# A minibinder against an acetyltransferase, change by change

The starting design was a 75-residue minibinder with three helices, and it sat on its target, an acetyltransferase family protein from Planococcaceae, mostly by way of a loop and its C-terminal tail.

Target sequence: MNIQIEKSTNAKVIHKIMMKAYEEYAHDAAPSSALSETVSSIKEALLNGQEALVGTIAGQPIACVRYKIHDNGLQFFRMSVLPTMQGLGIAKQLINELEQIARTANLNTIYCRVRVSVLRNLQLYQSKGYSIYDQETVMTDEGVPIEVVSMKKIIAPLT

Starting design: SEARRRLRAIYEEYKNRPPPTSAETARIRAEIKRILLDDRRRRGLPGISDAEIDRLVNAGLRKLYRELGYDPADQ

Computed backbone of the complex, before any changes:
């Protein structure tokens, strides 16, 4: 699959992909808060240190991921692949690009968080060498408990 | 306000660090609770139930995480 992956500040495109990818959670007992984000909130986040990658195929945006660089690491979130494009290894390619960004920036660690109930994401990140290092119960505004794990991968520096 | 300034200080501590661990989150919850109870006392407001203060603390924690740029929901 030939996907072009580039940094993007296009909040409208990022929001559109995220909303389509997260639509599957809209009727959960505890819907993802991604579904409450707006173009404006994403624009604000990008102005305040958040970054994003957008993947395109034949000029069509079909995937994105948002991330933030910390002192020694990179946290990514909102991994989004259009439903019609899922199961094709696109998320793995986005993760590869995030790992290259981390190596280029001499960052030691990449982080993410995963709901335990979303087994495909847990298995995806474990297959990429991410390990669980923390687990907690998060209460939504509606009072629904959600089990979440924090995962990380140690990035070997280039020497 | 004093409460807003104290809450901002928590954000400043974590804005360049990984998201708080569960142990760090427990400490942040306790600090938010202290800030909110101090603010109510300063304003002369009546006592608050444990359930009500916990709801306010959870809302404050969710706001902090949103400002840090992440959500414990699916990534």
């Amino acid at each position: 699959m030939n996907i072009q992956i580039e940094k993007s500040t296009n909040a409208k495109v990022i929001h559109k992909i995220m909303m389509k990818a997260y639509e599957e959670y809209a009727h959960d007992a505890a819907p993802s808060s991604a579904l409450s984000e707006t173009v404006s909130s994403i624009k604000e986040a990008l102005l305040n240190g958040q970054e994003a990658l957008v993947g395109t195929i034949a000029g069509q945006p079909i995937a994105c991921v948002r991330y933030k660089i910390h002192d020694n690491g990179l946290q990514f979130f909102r991994m989004s692949v259009l439903p019609t494009m899922q199961g094709l290894g696109i998320a793995k390619q986005l993760i590869n690009e995030l790992e290259q960004i981390a190596r280029t920036a001499n960052l030691n660690t990449i982080y993410c968080r995963v709901r335990v109930s979303v087994l495909r994401n847990l298995q995806l990140y474990q297959s990429k060498g991410y390990s669980i290092y923390d687990q907690e119960t998060v209460m939504t505004d509606e009072g629904v408990p959600i089990e979440v794990v924090s995962m990380k991968k140690i990035i070997a520096p280039l020497t | 306000s004093e409460a807003r300034r104290r809450l901002r200080a928590i954000y400043e501590e974590y804005k360049n660090r990984p998201p708080p661990t569960s142990a760090e989150t427990a400490r942040i919850r306790a600090e938010i609770k202290r800030i909110l109870l101090d603010d109510r006392r300063r304003r002369g407001l009546p006592g608050i139930s444990d359930a009500e203060i916990d709801r306010l603390v959870n809302a404050g924690l969710r706001k902090l995480y949103r400002e840090l740029g992440y959500d414990p929901a699916d990534q």

All the structures and binding effects here were predicted by computation, and none was measured. Target residues are always labelled as such, and all others are the binder's.

In the loop after the first helix, N16 made a backbone hydrogen bond with target D71, while P18 and P19 rested on target Y111 and Q75. On the second helix, S22 hydrogen-bonded to target D134 and lay against target E136. On the third, R62 formed a salt bridge with target D141, and the L68 backbone bonded to target K68. In the tail, D71 bonded to target S33 and P72 leaned on target V138. This design was the current lead as the changes began.

## T25R and A73D

With T25R and A73D, the modelled interface deteriorated. Both old residues had only grazed the target. R25 now formed salt bridges with target D134 and E136, while D73 paired with target R115 and bonded to target S33. R25 also approached the positive target R113, a possible cost, but the contacts did not clearly explain the result. The starting design stayed.

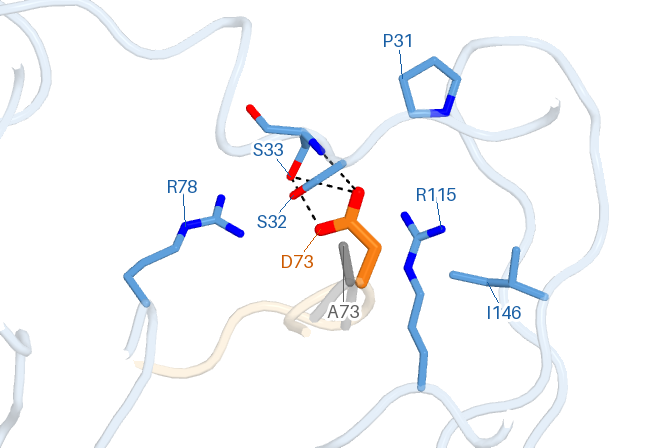
A73D, with the old side chain gray, the new one orange, and target residues including S33 and R115 blue. These views use one predicted model apiece and draw its polar contacts as dashes; only those that persist from model to model count as bonds in the text.

## P18I, T21N and S22L

Together, P18I, T21N and S22L were computed to be strongly unfavorable. The variant could not be placed reliably, so any explanation was tentative. Leucine lacked the hydroxyl that S22 had offered target D134, and isoleucine replaced a rigid proline that had rested on target Y111.

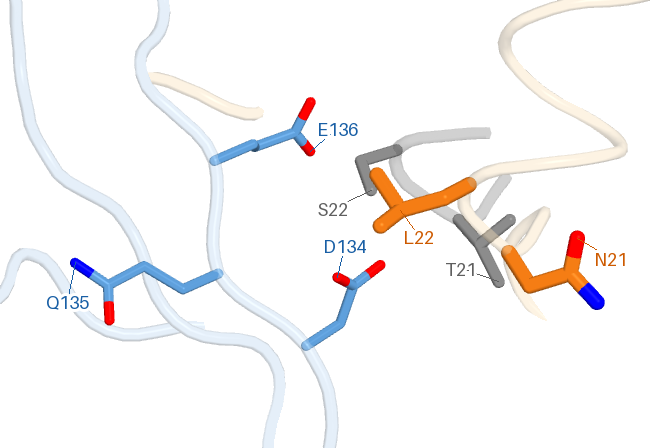
S22L and T21N beside target D134, Q135 and E136.

## S22F, R62K and Y70F

The combination of S22F, R62K and Y70F was predicted to destabilize the complex, and its pose was uncertain. Y70 had held no steady contact, so the likelier causes were losing the serine hydroxyl at target D134 or altering the salt bridge to target D141.

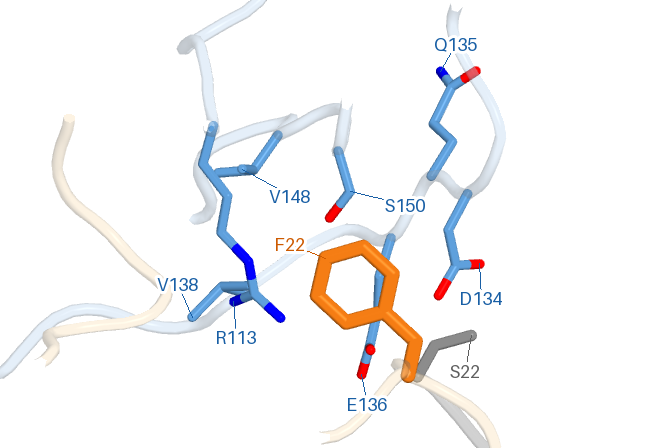
S22F with target R113, D134 and E136.

## T25K, D71G and Q75F

T25K, D71G and Q75F were computed to be unfavorable, with no dependable pose. T25 and Q75 had scarcely met the target, whereas D71 had bonded to target S33. Glycine removed that side chain and may have loosened the tail.

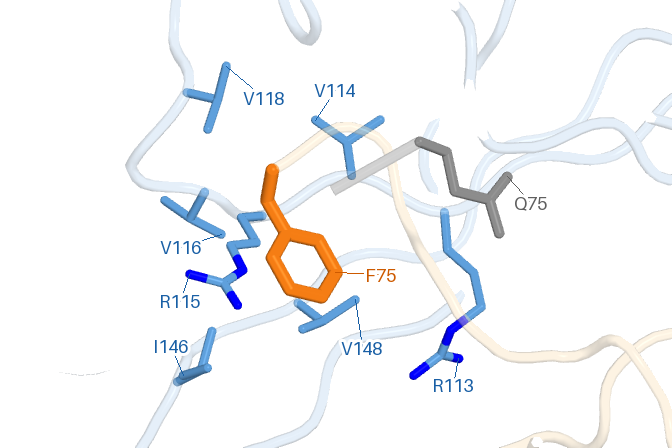
Q75F, laid onto the earlier design's pose, near target R113, R115 and V118.

## K15W and Q75I

The modelled interface deteriorated with K15W and Q75I. K15 had brushed target K68, and Q75 had hovered near target Y22 and N121. Both became hydrophobic, but the variant's placement was too uncertain to show why it lost ground.

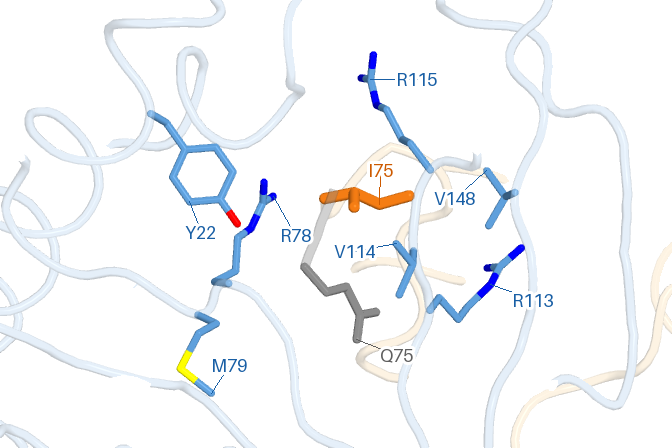
Q75I among target Y22, R78, R113 and R115.

## Y70T and A73D

Pairing Y70T with A73D was predicted to stabilize the complex greatly, and this variant became the current lead. Where tyrosine had found no steady partner, T70 hydrogen-bonded to target R113 through both backbone and side chain. Alanine had only grazed target R115, but D73 formed a salt bridge with it, bonded to target S33 and R78, and touched target I146.

A carboxylate seemed well suited to this arginine-rich site. Yet A73D had also appeared in an unfavorable variant beside T25R, so the gain belonged to the pair.

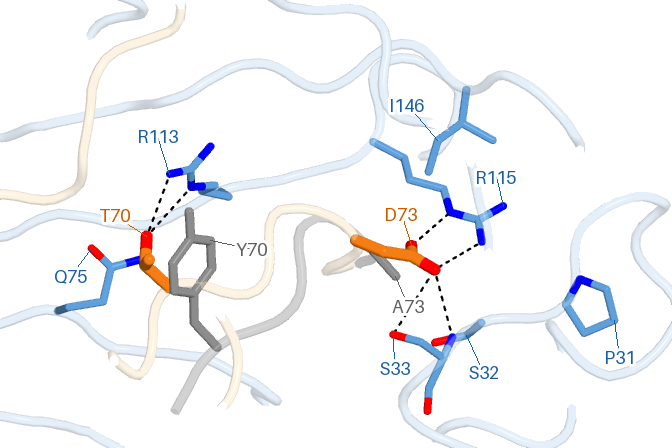
A73D and Y70T with target S33, R113, R115 and I146.

## T25R, D54F and P72A

The modelled interface improved with T25R, D54F and P72A, and all three joined the current lead. R25 reached farther than threonine, forming a salt bridge with target E136 and lying along target R113 despite their like charges. F54 gave target M139 a hydrophobic partner where aspartate had made no steady contact. A72 stayed against target V138 and gained a backbone bond to target R113.

Elsewhere, R55 and N58 engaged target D141 and R66 bonded to target S33, although P20 lost a bond to target R113. Since T25R had now appeared in both a loss and a gain, its own contribution remained open.

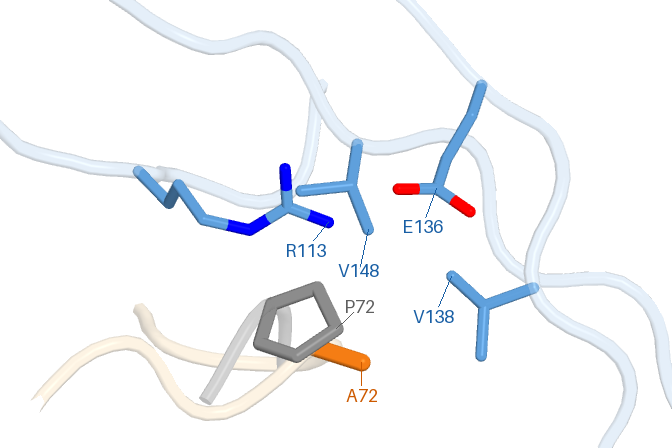
P72A near target R113, E136 and V138.

## F54A, R62Q and D71E

F54A, R62Q and D71E were predicted to destabilize the complex severely. Alanine no longer reached target M139, and neutral glutamine gave up the salt bridge to target D141. R55 and N58 lost contacts on the same patch. E71 preserved the salt bridge that D71 had by then made with target R78, which suggested that the trouble lay mainly along the third helix.

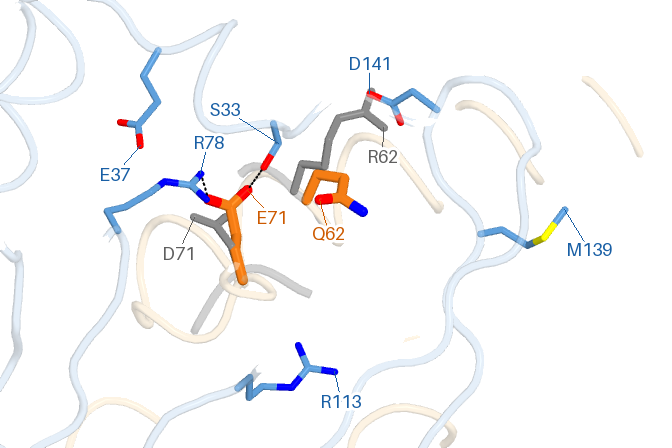
D71E and R62Q with target S33, R78, M139 and D141.

## S22K and G69Y

A variant carrying S22K and G69Y was computed to be highly unfavorable, and no trustworthy pose emerged. Lysine's positive charge might have suited target D134, but its length was a poor substitute for serine's short hydrogen bond. Tyrosine may also have crowded the spot where G69 had skirted target K68 and F77.

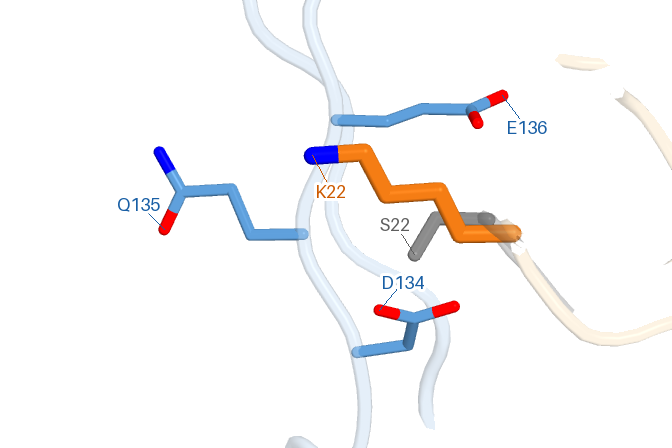
S22K beside target D134, Q135 and E136.

## K15Y and R25Y

With K15Y and R25Y, the modelled interface deteriorated sharply. Y15 kept the backbone bond to target K68 and added packing there. Y25 lay against target E136 but could not replace arginine's salt bridge, a plausible cost. Farther away, R66 and L68 lost their bonds to target S33 and Q75.

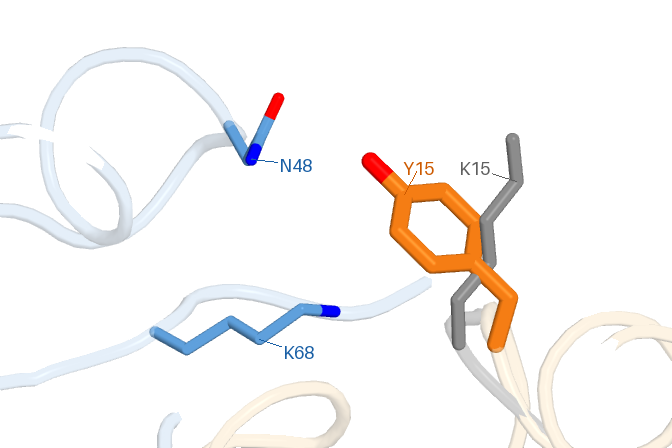
K15Y next to target N48 and K68.

## R55P, D74L and Q75Y

R55P, D74L and Q75Y were computed to be very unfavorable. D74 had formed a salt bridge with target R78 and hydrogen bonds with target Y22, R78 and R115, and leucine kept none of them. Q75 had nestled against target Y22 and Y25, whereas tyrosine lay over by target V138 and T140. P55 still touched target D141, though proline may have strained its helix.

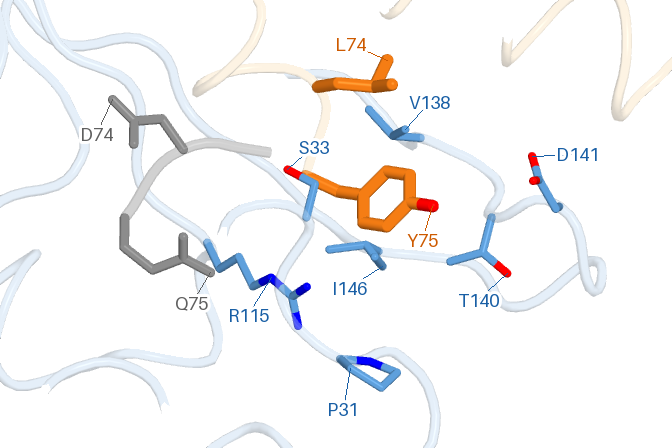
Q75Y and D74L, with the old binder laid onto the new pose, near target S33, R115 and V138.

## L68S and D74S

L68S with D74S was predicted to destabilize the complex markedly. The binder shifted, but S68 retained the backbone bond to target Q75. S74 made only glancing contacts in place of aspartate's network, which hinted that a small polar group was not enough and that the charge mattered.

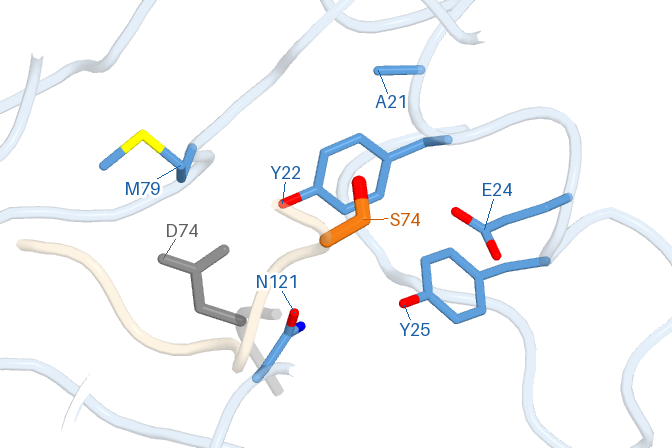
D74S, with the old binder laid onto the new pose, near target Y22, Y25 and M79.

## R17D, R25I and A72E

The changes R17D, R25I and A72E were computed to be strongly unfavorable and left the pose unresolved. R17 had only skimmed target H70. Isoleucine could not form a salt bridge with target E136, and glutamate may have fitted badly where alanine had rested on target V138, within an already acidic tail.

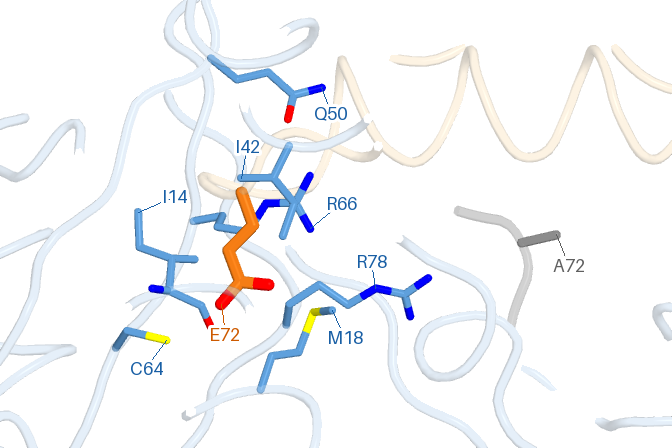
A72E, laid onto the earlier design's pose, with target Q50, R66 and R78.

## N16H and R25N

The modelled interface deteriorated greatly under N16H and R25N. H16 preserved the backbone pairing with target D71. N25 still reached target E136, but a hydrogen bond replaced the salt bridge, and the packing against target R113 disappeared. That pointed toward arginine's length and charge, without isolating either.

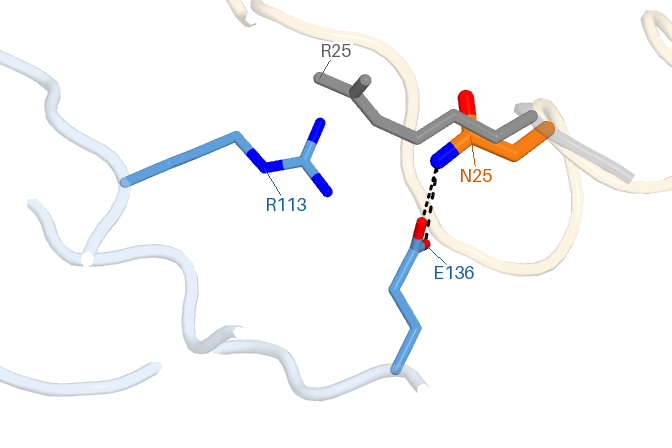
R25N with target R113 and E136.

## L68G and A72I

L68G and A72I were predicted to destabilize the complex substantially. The binder moved, G68 lost the backbone bond to target Q75, and I72 lay against target R113 without alanine's backbone bond to it. Flexible glycine and branched isoleucine may each have disturbed the main-chain geometry that those bonds needed.

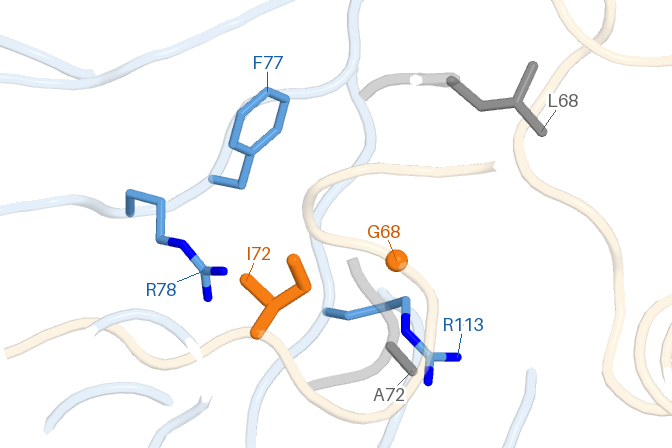
A72I and L68G, with the old binder laid onto the new pose, near target F77, R78 and R113.

## R17H, R66H and L68H

Three histidines, from R17H, R66H and L68H, were computed to be highly unfavorable. Position 17 remained at the fringe, near target H70. R66 had reached target S33, S36 and E37, but the shorter histidine kept only a backbone bond to target Q50. H68 lost its hold on target Q75, and the pose shifted. Removing a positive charge from beside target R78 apparently did not compensate.

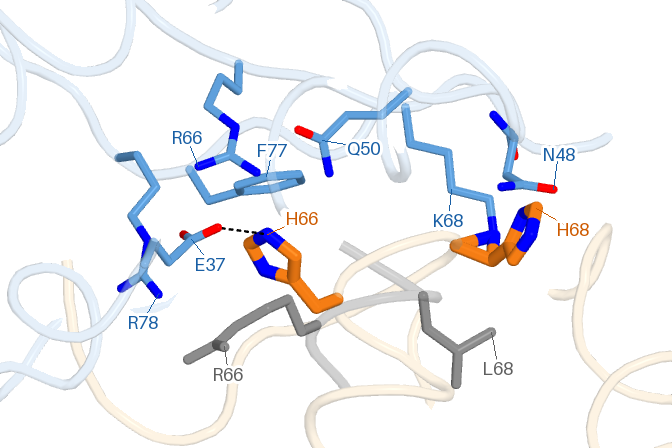
R66H and L68H among target E37, Q50, K68 and R78.

## Y11E, S22Y and N58H

With Y11E, S22Y and N58H, the modelled interface deteriorated severely, and the binder's position was in doubt. Y11 had made no steady target contact. The other changes put rings in place of compact hydrogen-bonding groups, possibly upsetting the fit at target D134, M139 and D141. The current lead was unchanged.

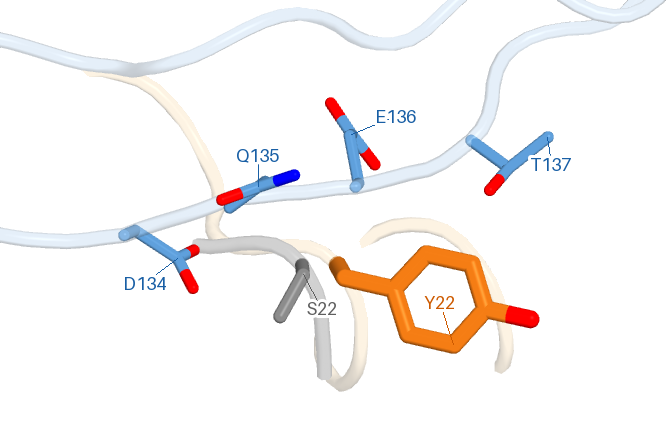
S22Y alongside target D134, E136 and T137.

## The resulting design

The best design carried Y70T and A73D together with T25R, D54F and P72A, and it was computed to be far more favorable than the start, with a confidently predicted interface.

Final sequence: SEARRRLRAIYEEYKNRPPPTSAERARIRAEIKRILLDDRRRRGLPGISDAEIFRLVNAGLRKLYRELGTDADDQ

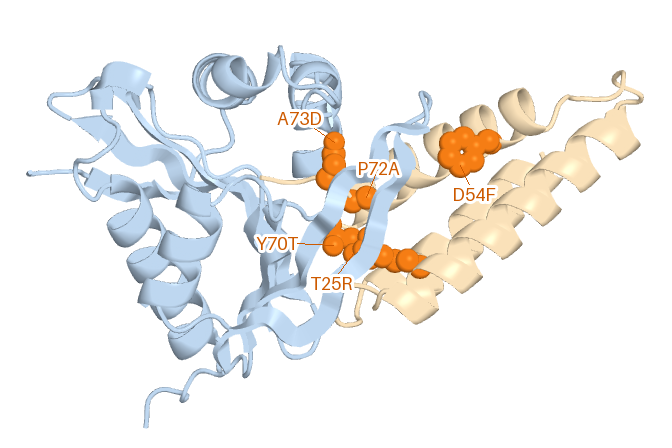
The whole complex, with the target pale blue, the binder pale orange, and side chains that differ from the start as orange spheres.

## What this target wanted

The predictions favored an acidic tail laid among the target's arginines: D71 and D74 at target R78, and D73 at target R115 and S33. A small A72 and a polar Q75 completed that stretch. Threonine at 70 belonged to the large gain, although its bonds to target R113 did not persist.

Along the target's strand from D134 to D141, they favored a small hydroxyl at binder position 22, arginine at 25, a hydrophobic ring at 54, and polar or positive partners at 58 and 62. The long R66 reached toward target S33 and S36, P18 and P19 supplied packing, and K15, N16 and L68 added backbone bonds.

Because changes always came in groups, these preferences were inferences. Within that limit, the predictions argued against bulk at 22 or 72, against replacing L68, and against removing the charges of R25, R62, R66 or D74.